Scientist: The target is an L,D-transpeptidase catalytic domain-containing protein from Bdellovibrionales bacterium RIFOXYC1_FULL_39_130. The binder is an 86-residue minibinder.

Target: MPELVEERSPNQKADLIFISKSTRQLFLMKNGEAFKEYRISLGLNPTGSKLYKGDFRTPEGLYTISAHEPNSDYHKALRISYPDKNDIKRANDLSKSPGGDIMIHGETNDPGILAKILEALGFENYEDISNDFIYRFNWTRGCIAVRNNEVEEIYNAVKDGTKIWIQP

Starting binder: SEEEAEEIIKEMEEKFGVSFEDFLEFLLKKLGMSKEDDLSKITDEEMEEVMREYFEENELDGVDFGELFFALYLALLVFLQMKAKQ

Here is the predicted structure of the unmutated complex.
């Protein structure tokens, strides 16, 4: 686990994203030092690397950020280069699709029914409660979810081609 | 109100094509519990496991899993809140 160092500026860039699945942390790294960390939500099946579409697992291994998506249904997103050729081969050996569309993203743009339920429970601020739920649960199909302000920070801190290292 | 809570749960059921009562029965069966047990003691890990198994057993094509997960969880909290007021 990397130790945090003081951020050198509010616009510091990362040369690596490091993710620990077991601790549910994402670190922005520069020159081997972590300068930002975030709590994350993973696939609903948080143990083991993704093997195929529909296994609810988040991939493990070394990938790259392949695209910035400013107009996501989840605020903003960064696309991860899953599947690579090894992922495809493993899934094909199981006669399954490897899946795809693995991203780092924010929160849903349309809370609709969730906001109504929270109001019935007596909560006035959906955003604060929604953020607490991201902290508590793994809930994705394999993507990595953070809060809206956090995905903004990550989005602006990396370029396409930046490496992402996803560890168990 | 109780009527508002019931309507919200019904609206959730229609949006996602699920039955809250069926989900509740599934949850109770998987955890070896009954409606009389203290459901607030269900851990986050237990809830994640129930949700994963529920989603695996019920083909929920075209459904936002995050939205449904939170909707079912919050509907359970509404159910508990209504039960506690009785």
């Amino acid at each position: 686990m990397p130790e945090l160092v003081e951020e050198r500026s509010p616009n510091q860039k990362a040369d690596l994203i490091f993710i620990s699945k077991s601790t549910r942390q994402l670190f922005l790294m520069k020159n081997g030092e972590a300068f930002k960390e975030y709590r994350i939500s993973l696939g609903l099946n948080p143990t083991g690397s993704k093997l195929y579409k529909g296994d609810f697992r988040t991939p493990e291994g070394l990938y790259t950020i392949s695209a910035h998506e400013p107009n996501s249904d989840y605020h903003k997103a960064l696309r991860i280069s899953y599947p690579d050729k090894n992922d495809i081969k493993r899934a094909n050996d199981l006669s399954k699709s490897p899946g795809g569309d693995i991203m780092i993203h924010g929160e849903t743009n349309d809370p609709g029914i969730l906001a109504k339920i929270l109001e019935a429970l007596g909560f006035e601020n959906y955003e604060d409660i929604s953020n607490d739920f991201i902290y508590r649960f793994n809930w994705t199909r394999g993507c990595i979810a953070v809060r809206n302000n956090e995905v903004e920070e990550i989005y602006n801190a990396v370029k396409d081609g930046t490496k992402i290292w996803i560890q168990p | 109100s109780e009527e508002e809570a019931e309507e919200i749960i019904k609206e959730m059921e229609e949006k996602f094509g699920v039955s809250f009562e069926d989900f509740l029965e599934f949850l109770l069966k998987k955890l070896g519990m009954s409606k009389e047990d203290d459901l607030s003691k269900i851990t986050d890990e237990e809830m994640e496991e129930v949700m994963r198994e529920y989603f695996e057993e019920n083909e929920l094509d075209g459904v936002d899993f995050g939205e449904l997960f939170f909707a079912l969880y919050l509907a359970l909290l509404v159910f508990l809140q209504m039960k506690a007021k009785q």

What does the site look like?

Colleague: The target offers a largely hydrophobic helical surface, including Ile113, Leu114, Ile117, Leu121 and Phe133, beside loops bearing Leu44, Phe56, Phe137, Trp139 and Arg141. The binder meets it with helices 1, 3 and 4. All structures and binding effects here are computed, not measured.

Scientist: Take Lys15→Arg/Phe69→Tyr. In helix 1, Lys15 touches target Ile113, while in helix 4, Phe69 lies against target Leu44, Phe137 and Trp139. What happens?

Colleague: The pair is predicted to be damaging. Arg15 still touches Ile113, while Tyr69 trades Phe137 for Phe133. A hydroxyl may suit this greasy spot poorly, but either change could be responsible.

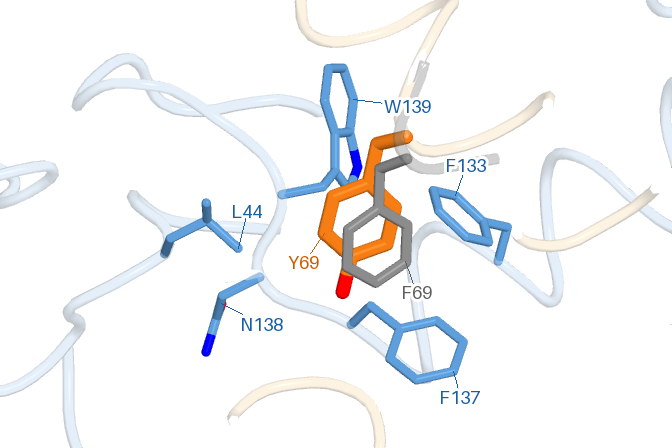
Phe69→Tyr near target Leu44, Phe133, Phe137 and Trp139, with the old side chain gray, the new one orange and target residues blue. Here and below, any dashes link polar atoms that lie close in one sampled model; the discussion ignores those that don't recur across predictions.

Scientist: What about Val78→Leu in helix 4, where valine touches target Leu121?

Colleague: That is predicted to be advantageous, and it becomes the parent, the design that further changes build on. Leucine keeps Leu121 and adds target Ala120, so its longer reach probably covers more hydrophobic surface.

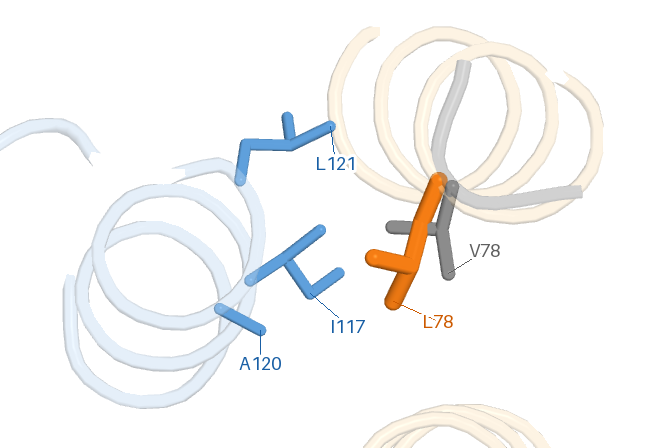
Val78→Leu beside target Ile117, Ala120 and Leu121.

Scientist: Phe70, also in helix 4, nestles among target Leu114, Phe133, Ile134 and Trp139. How does Phe70→Ala fare?

Colleague: The prediction is that it is damaging. Alanine retains only Leu114, presumably leaving a gap where the ring sat.

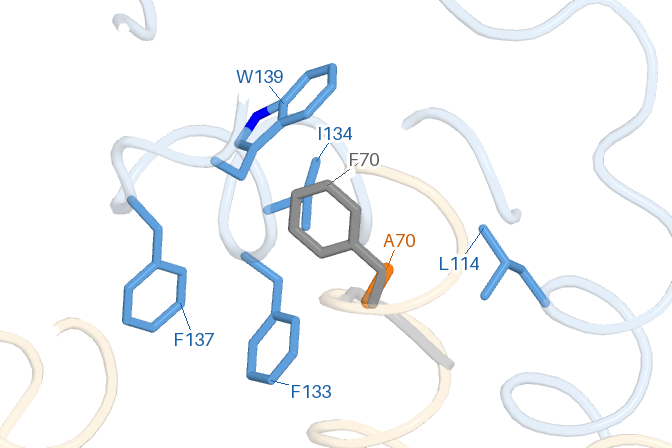
Phe70→Ala with target Leu114, Phe133, Ile134 and Trp139.

Scientist: And Ile8→Val/Phe70→His? That alters the same ring, plus a helix 1 residue resting on target Lys116 and Ile117.

Colleague: Together they are predicted to be advantageous, and both enter the parent. Val8 keeps the same partners. His70 loses Phe133, holds the other three and hydrogen-bonds to the Ile134 backbone. A ring that both fills space and bonds may help, though neither change can be credited alone.

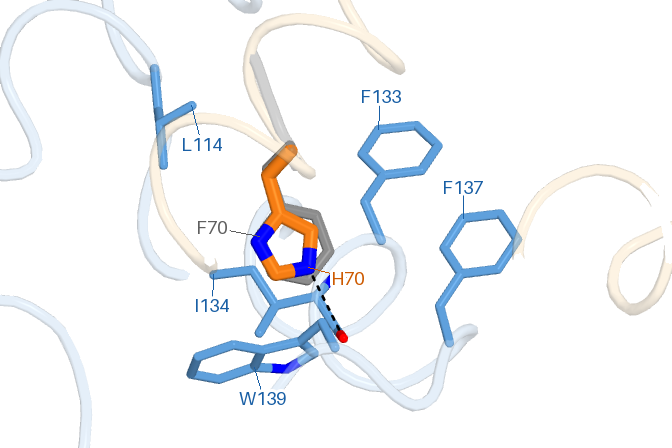
Phe70→His among target Leu114, Phe133, Ile134 and Trp139.

Scientist: In this parent, Lys15 forms a salt bridge with target Asp110 and touches Ile113. What does Lys15→Glu do?

Colleague: The charge reversal is predicted to be tolerated, with no real gain, so lysine stays. Glutamate loses the bridge but still meets Ile113, suggesting that the charge pairing contributes little.

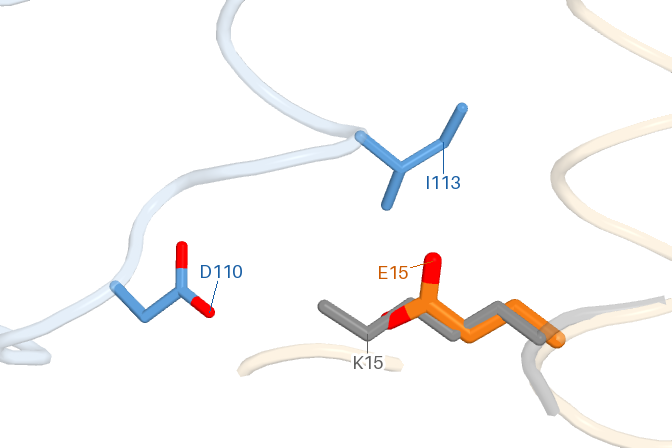
Lys15→Glu near target Asp110 and Ile113.

Scientist: Consider Tyr73→Ser in helix 4. The tyrosine hydrogen-bonds to target Arg136 and leans on Phe137.

Colleague: This variant is predicted to be damaging. Serine loses the bond and only grazes Phe137. Although it also has a hydroxyl, it seems too short to do either job.

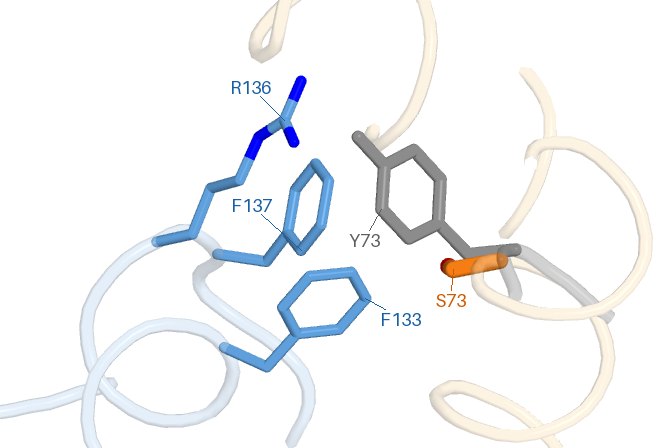
Tyr73→Ser facing target Phe133, Arg136 and Phe137.

Scientist: What if His70→Arg replaces the ring that contacts target Leu114, Ile134 and Trp139 and bonds to the Ile134 backbone?

Colleague: Arginine is predicted to be tolerated, about level with the parent, which keeps histidine. It forms a salt bridge with target Glu107 and lies along Leu114, Phe133 and Trp139. Those interactions may offset the loss of Ile134.

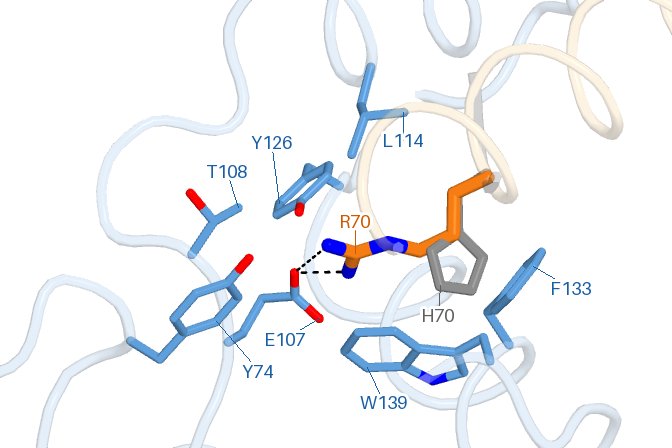
His70→Arg with target Glu107, Leu114, Phe133 and Trp139.

Scientist: Leu74, in helix 4, sits against target Ile117, Leu118, Leu121 and Phe133. How about Leu74→Ile?

Colleague: It is predicted to be severely damaging. Isoleucine loses Leu121, and the binder's His70 and Gln81 lose their hydrogen bonds to the target backbone. Branching closer to the main chain may upset how the helix seats.

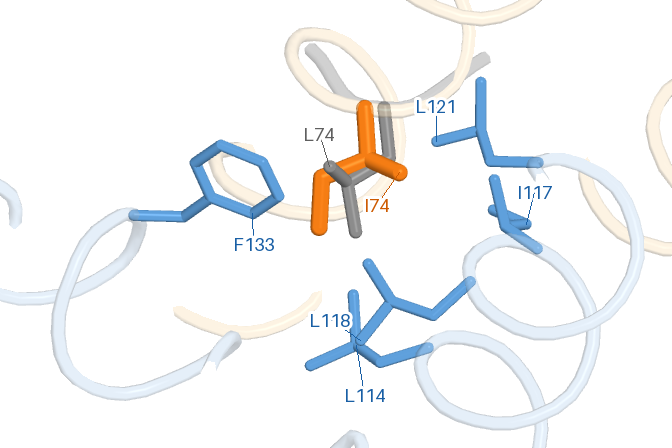
Leu74→Ile against target Ile117, Leu118, Leu121 and Phe133.

Scientist: Then there is Glu48→Arg/Glu67→Lys. Glu48, in helix 3, touches target Phe137 and Asn138 and bonds to the latter's backbone. Glu67, in helix 4, touches target Ile113 and Leu114.

Colleague: The predicted effect is strongly damaging. Arg48 hardly reaches either partner. Lys67 shifts to target Asp110, and its backbone bonds to target Tyr74. Reversing both charges may disturb the fit, but their effects cannot be separated.

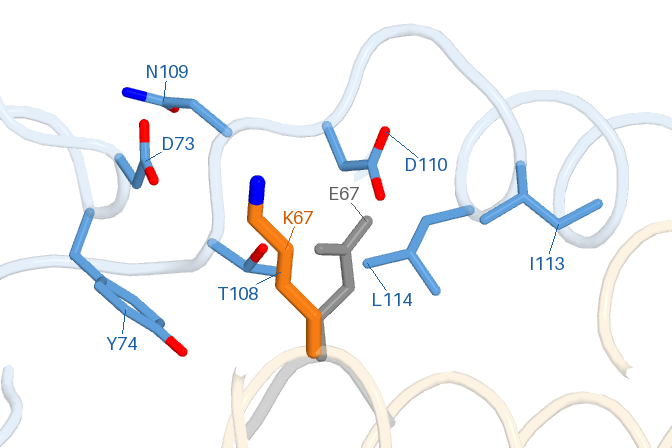
Glu67→Lys near target Tyr74, Asp110, Ile113 and Leu114.

Scientist: Early in helix 4, Phe65 contacts target Phe56 and Arg141. What comes of Phe65→Ile?

Colleague: Isoleucine is predicted to be advantageous and joins the parent. It keeps both partners and adds Thr140, while the backbones of binder Leu60 and Val63 bond to Arg141. The smaller side chain may let that binder loop settle closer.

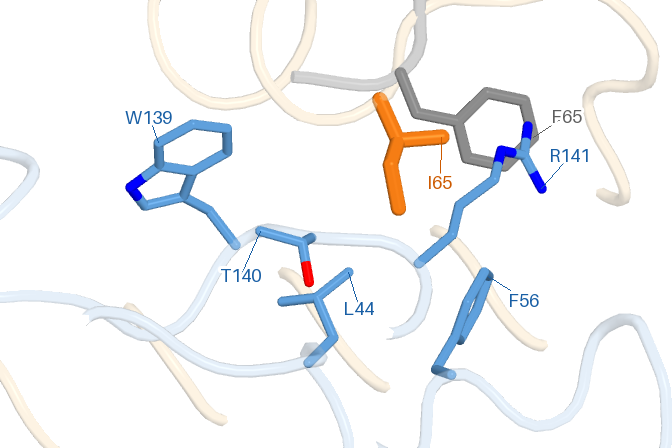
Phe65→Ile with target Phe56, Thr140 and Arg141.

Scientist: Met12, in helix 1, touches target Ile113. How does Met12→Phe compare?

Colleague: It is predicted to be damaging. Phenylalanine still meets Ile113, but the binder's Lys15 and Phe16 no longer do. The rigid ring may crowd its neighbors away.

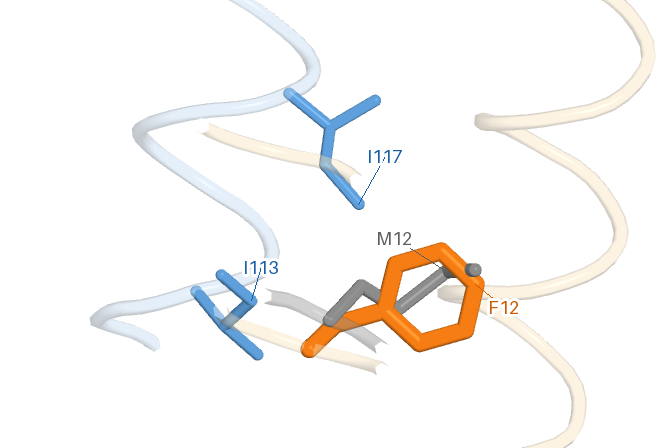
Met12→Phe beside target Ile113 and Ile117.

Scientist: What about Ile65→Met/Ala75→Pro? Ile65 contacts target Phe56, Thr140 and Arg141, and Ala75, within helix 4, just brushes target Ile117.

Colleague: That combination is predicted to be highly damaging. Met65 exchanges Thr140 for Leu44, and Pro75 presses on Ile117. Proline lacks the amide hydrogen a helix needs, making it the likelier cause, though that is not isolated.

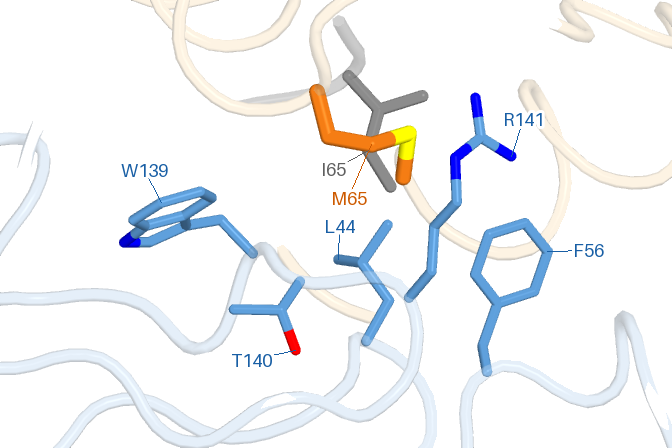
Ile65→Met among target Leu44, Phe56, Thr140 and Arg141.

Scientist: With Ile65 in the parent, Leu74 touches target Leu114 as well as Ile117, Leu118, Leu121 and Phe133. What does Leu74→Ile do here?

Colleague: Once more, it is predicted to be severely damaging. Only the Ile117 and Leu118 contacts survive. Isoleucine loses Leu121 in both backgrounds, which suggests that shape matters beyond hydrophobicity.

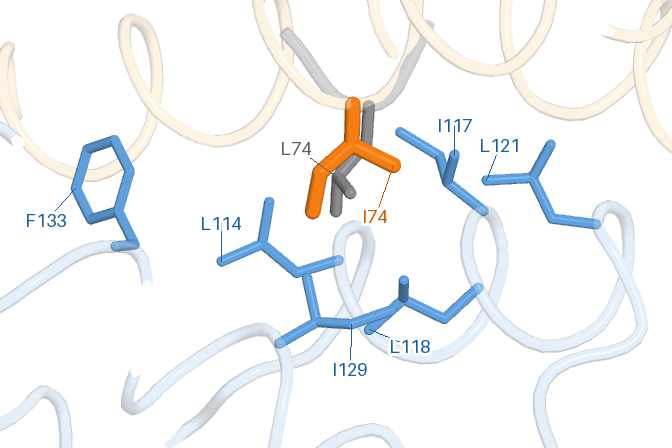
Leu74→Ile with target Leu114, Ile117, Leu118, Leu121 and Phe133.

Scientist: Take Leu77→Tyr/Gln81→Trp in helix 4. Both original residues touch target Leu121, and Gln81 also bonds to its backbone.

Colleague: The two together are predicted to be very damaging. Tyr77 makes only glancing contact with Leu121 and Arg136. Trp81 touches Leu121 without the bond, and binder Leu74 loses Leu121 too. Two large rings may prop the helix away.

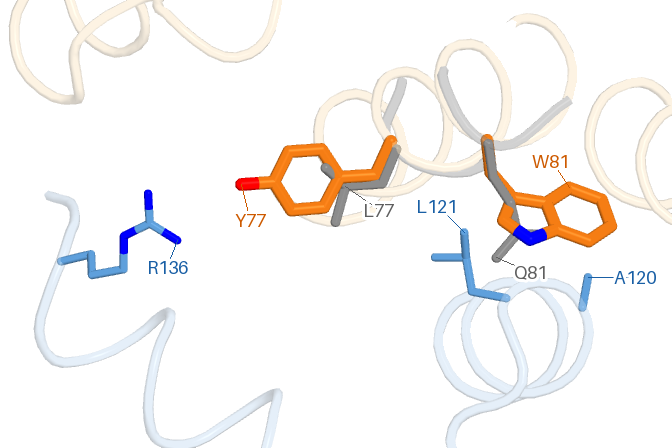
Leu77→Tyr/Gln81→Trp around target Ala120, Leu121 and Arg136.

Scientist: And Glu48→Thr? The glutamate touches target Phe137 and Asn138, bonding to both the side chain and backbone of Asn138.

Colleague: Threonine is predicted to be tolerated, leaving things about even, so Glu48 remains. It gives up those interactions and touches target Leu44 instead. The Asn138 bonds appear dispensable.

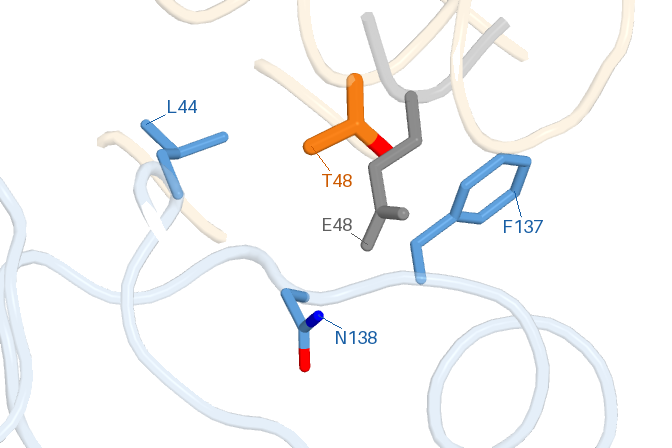
Glu48→Thr near target Leu44, Phe137 and Asn138.

Scientist: Arg52, in helix 3, lies against target Leu44 and Asn45. What follows from Arg52→Tyr?

Colleague: The swap is predicted to be tolerated but no better, and the parent stands. Tyrosine keeps both partners, bonds to Asn45 and reaches target Phe56. Binder Phe55 and Glu56 lose that same ring, perhaps canceling the gain.

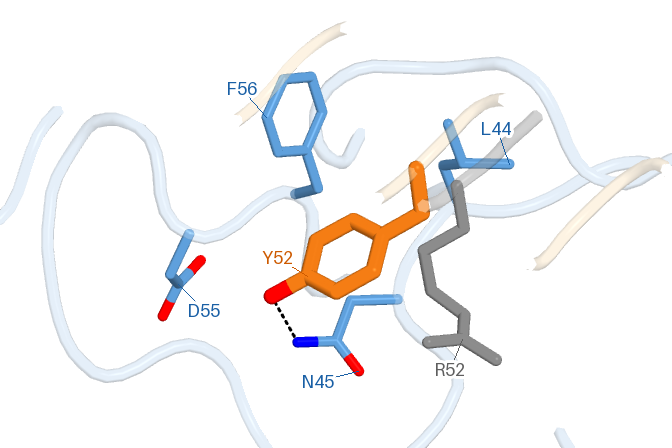
Arg52→Tyr with target Leu44, Asn45 and Phe56.

Scientist: Which design comes out best overall?

Colleague: The one carrying Ile8→Val/Phe65→Ile/Phe70→His/Val78→Leu. Its predicted binding is far better than the starting design's, with a confidently modelled interface. In this model His70 touches target Leu114, Phe133 and Trp139 without the Ile134 bond, so that bond is uncertain.

Best design: SEEEAEEVIKEMEEKFGVSFEDFLEFLLKKLGMSKEDDLSKITDEEMEEVMREYFEENELDGVDIGELFHALYLALLLFLQMKAKQ

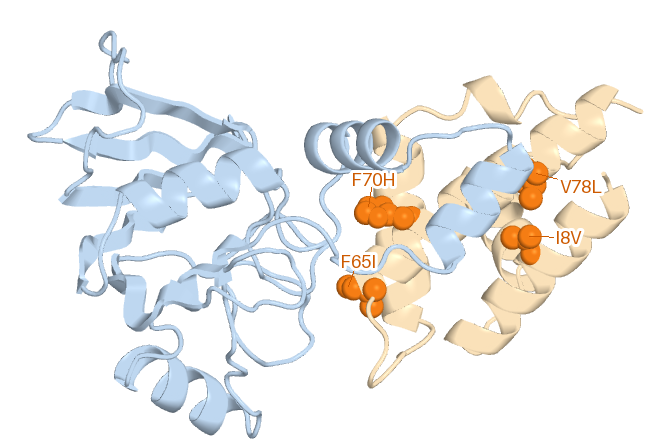
The final complex, with the target pale blue, the binder pale orange and side chains that differ from the start as orange spheres.

Scientist: So what does this target want from a binder?

Colleague: The predictions favor a closely fitted, intact helix 4. That means leucine at binder position 74 for the patch around target Ile117 and Leu121, leucine at 78 to reach Ala120, and isoleucine at 65 beside Thr140 and Arg141. Position 70 suits a sizable side chain, which can be polar, and 73 favors tyrosine reaching Arg136 and Phe137. Positions 15, 48 and 52 have some latitude.

They disfavor isoleucine at 74, tiny residues at 70 or 73, and phenylalanine at 12. From paired changes only, they also warn against tyrosine at 69, proline at 75, large rings at 77 and 81, and positive charges at both 48 and 67.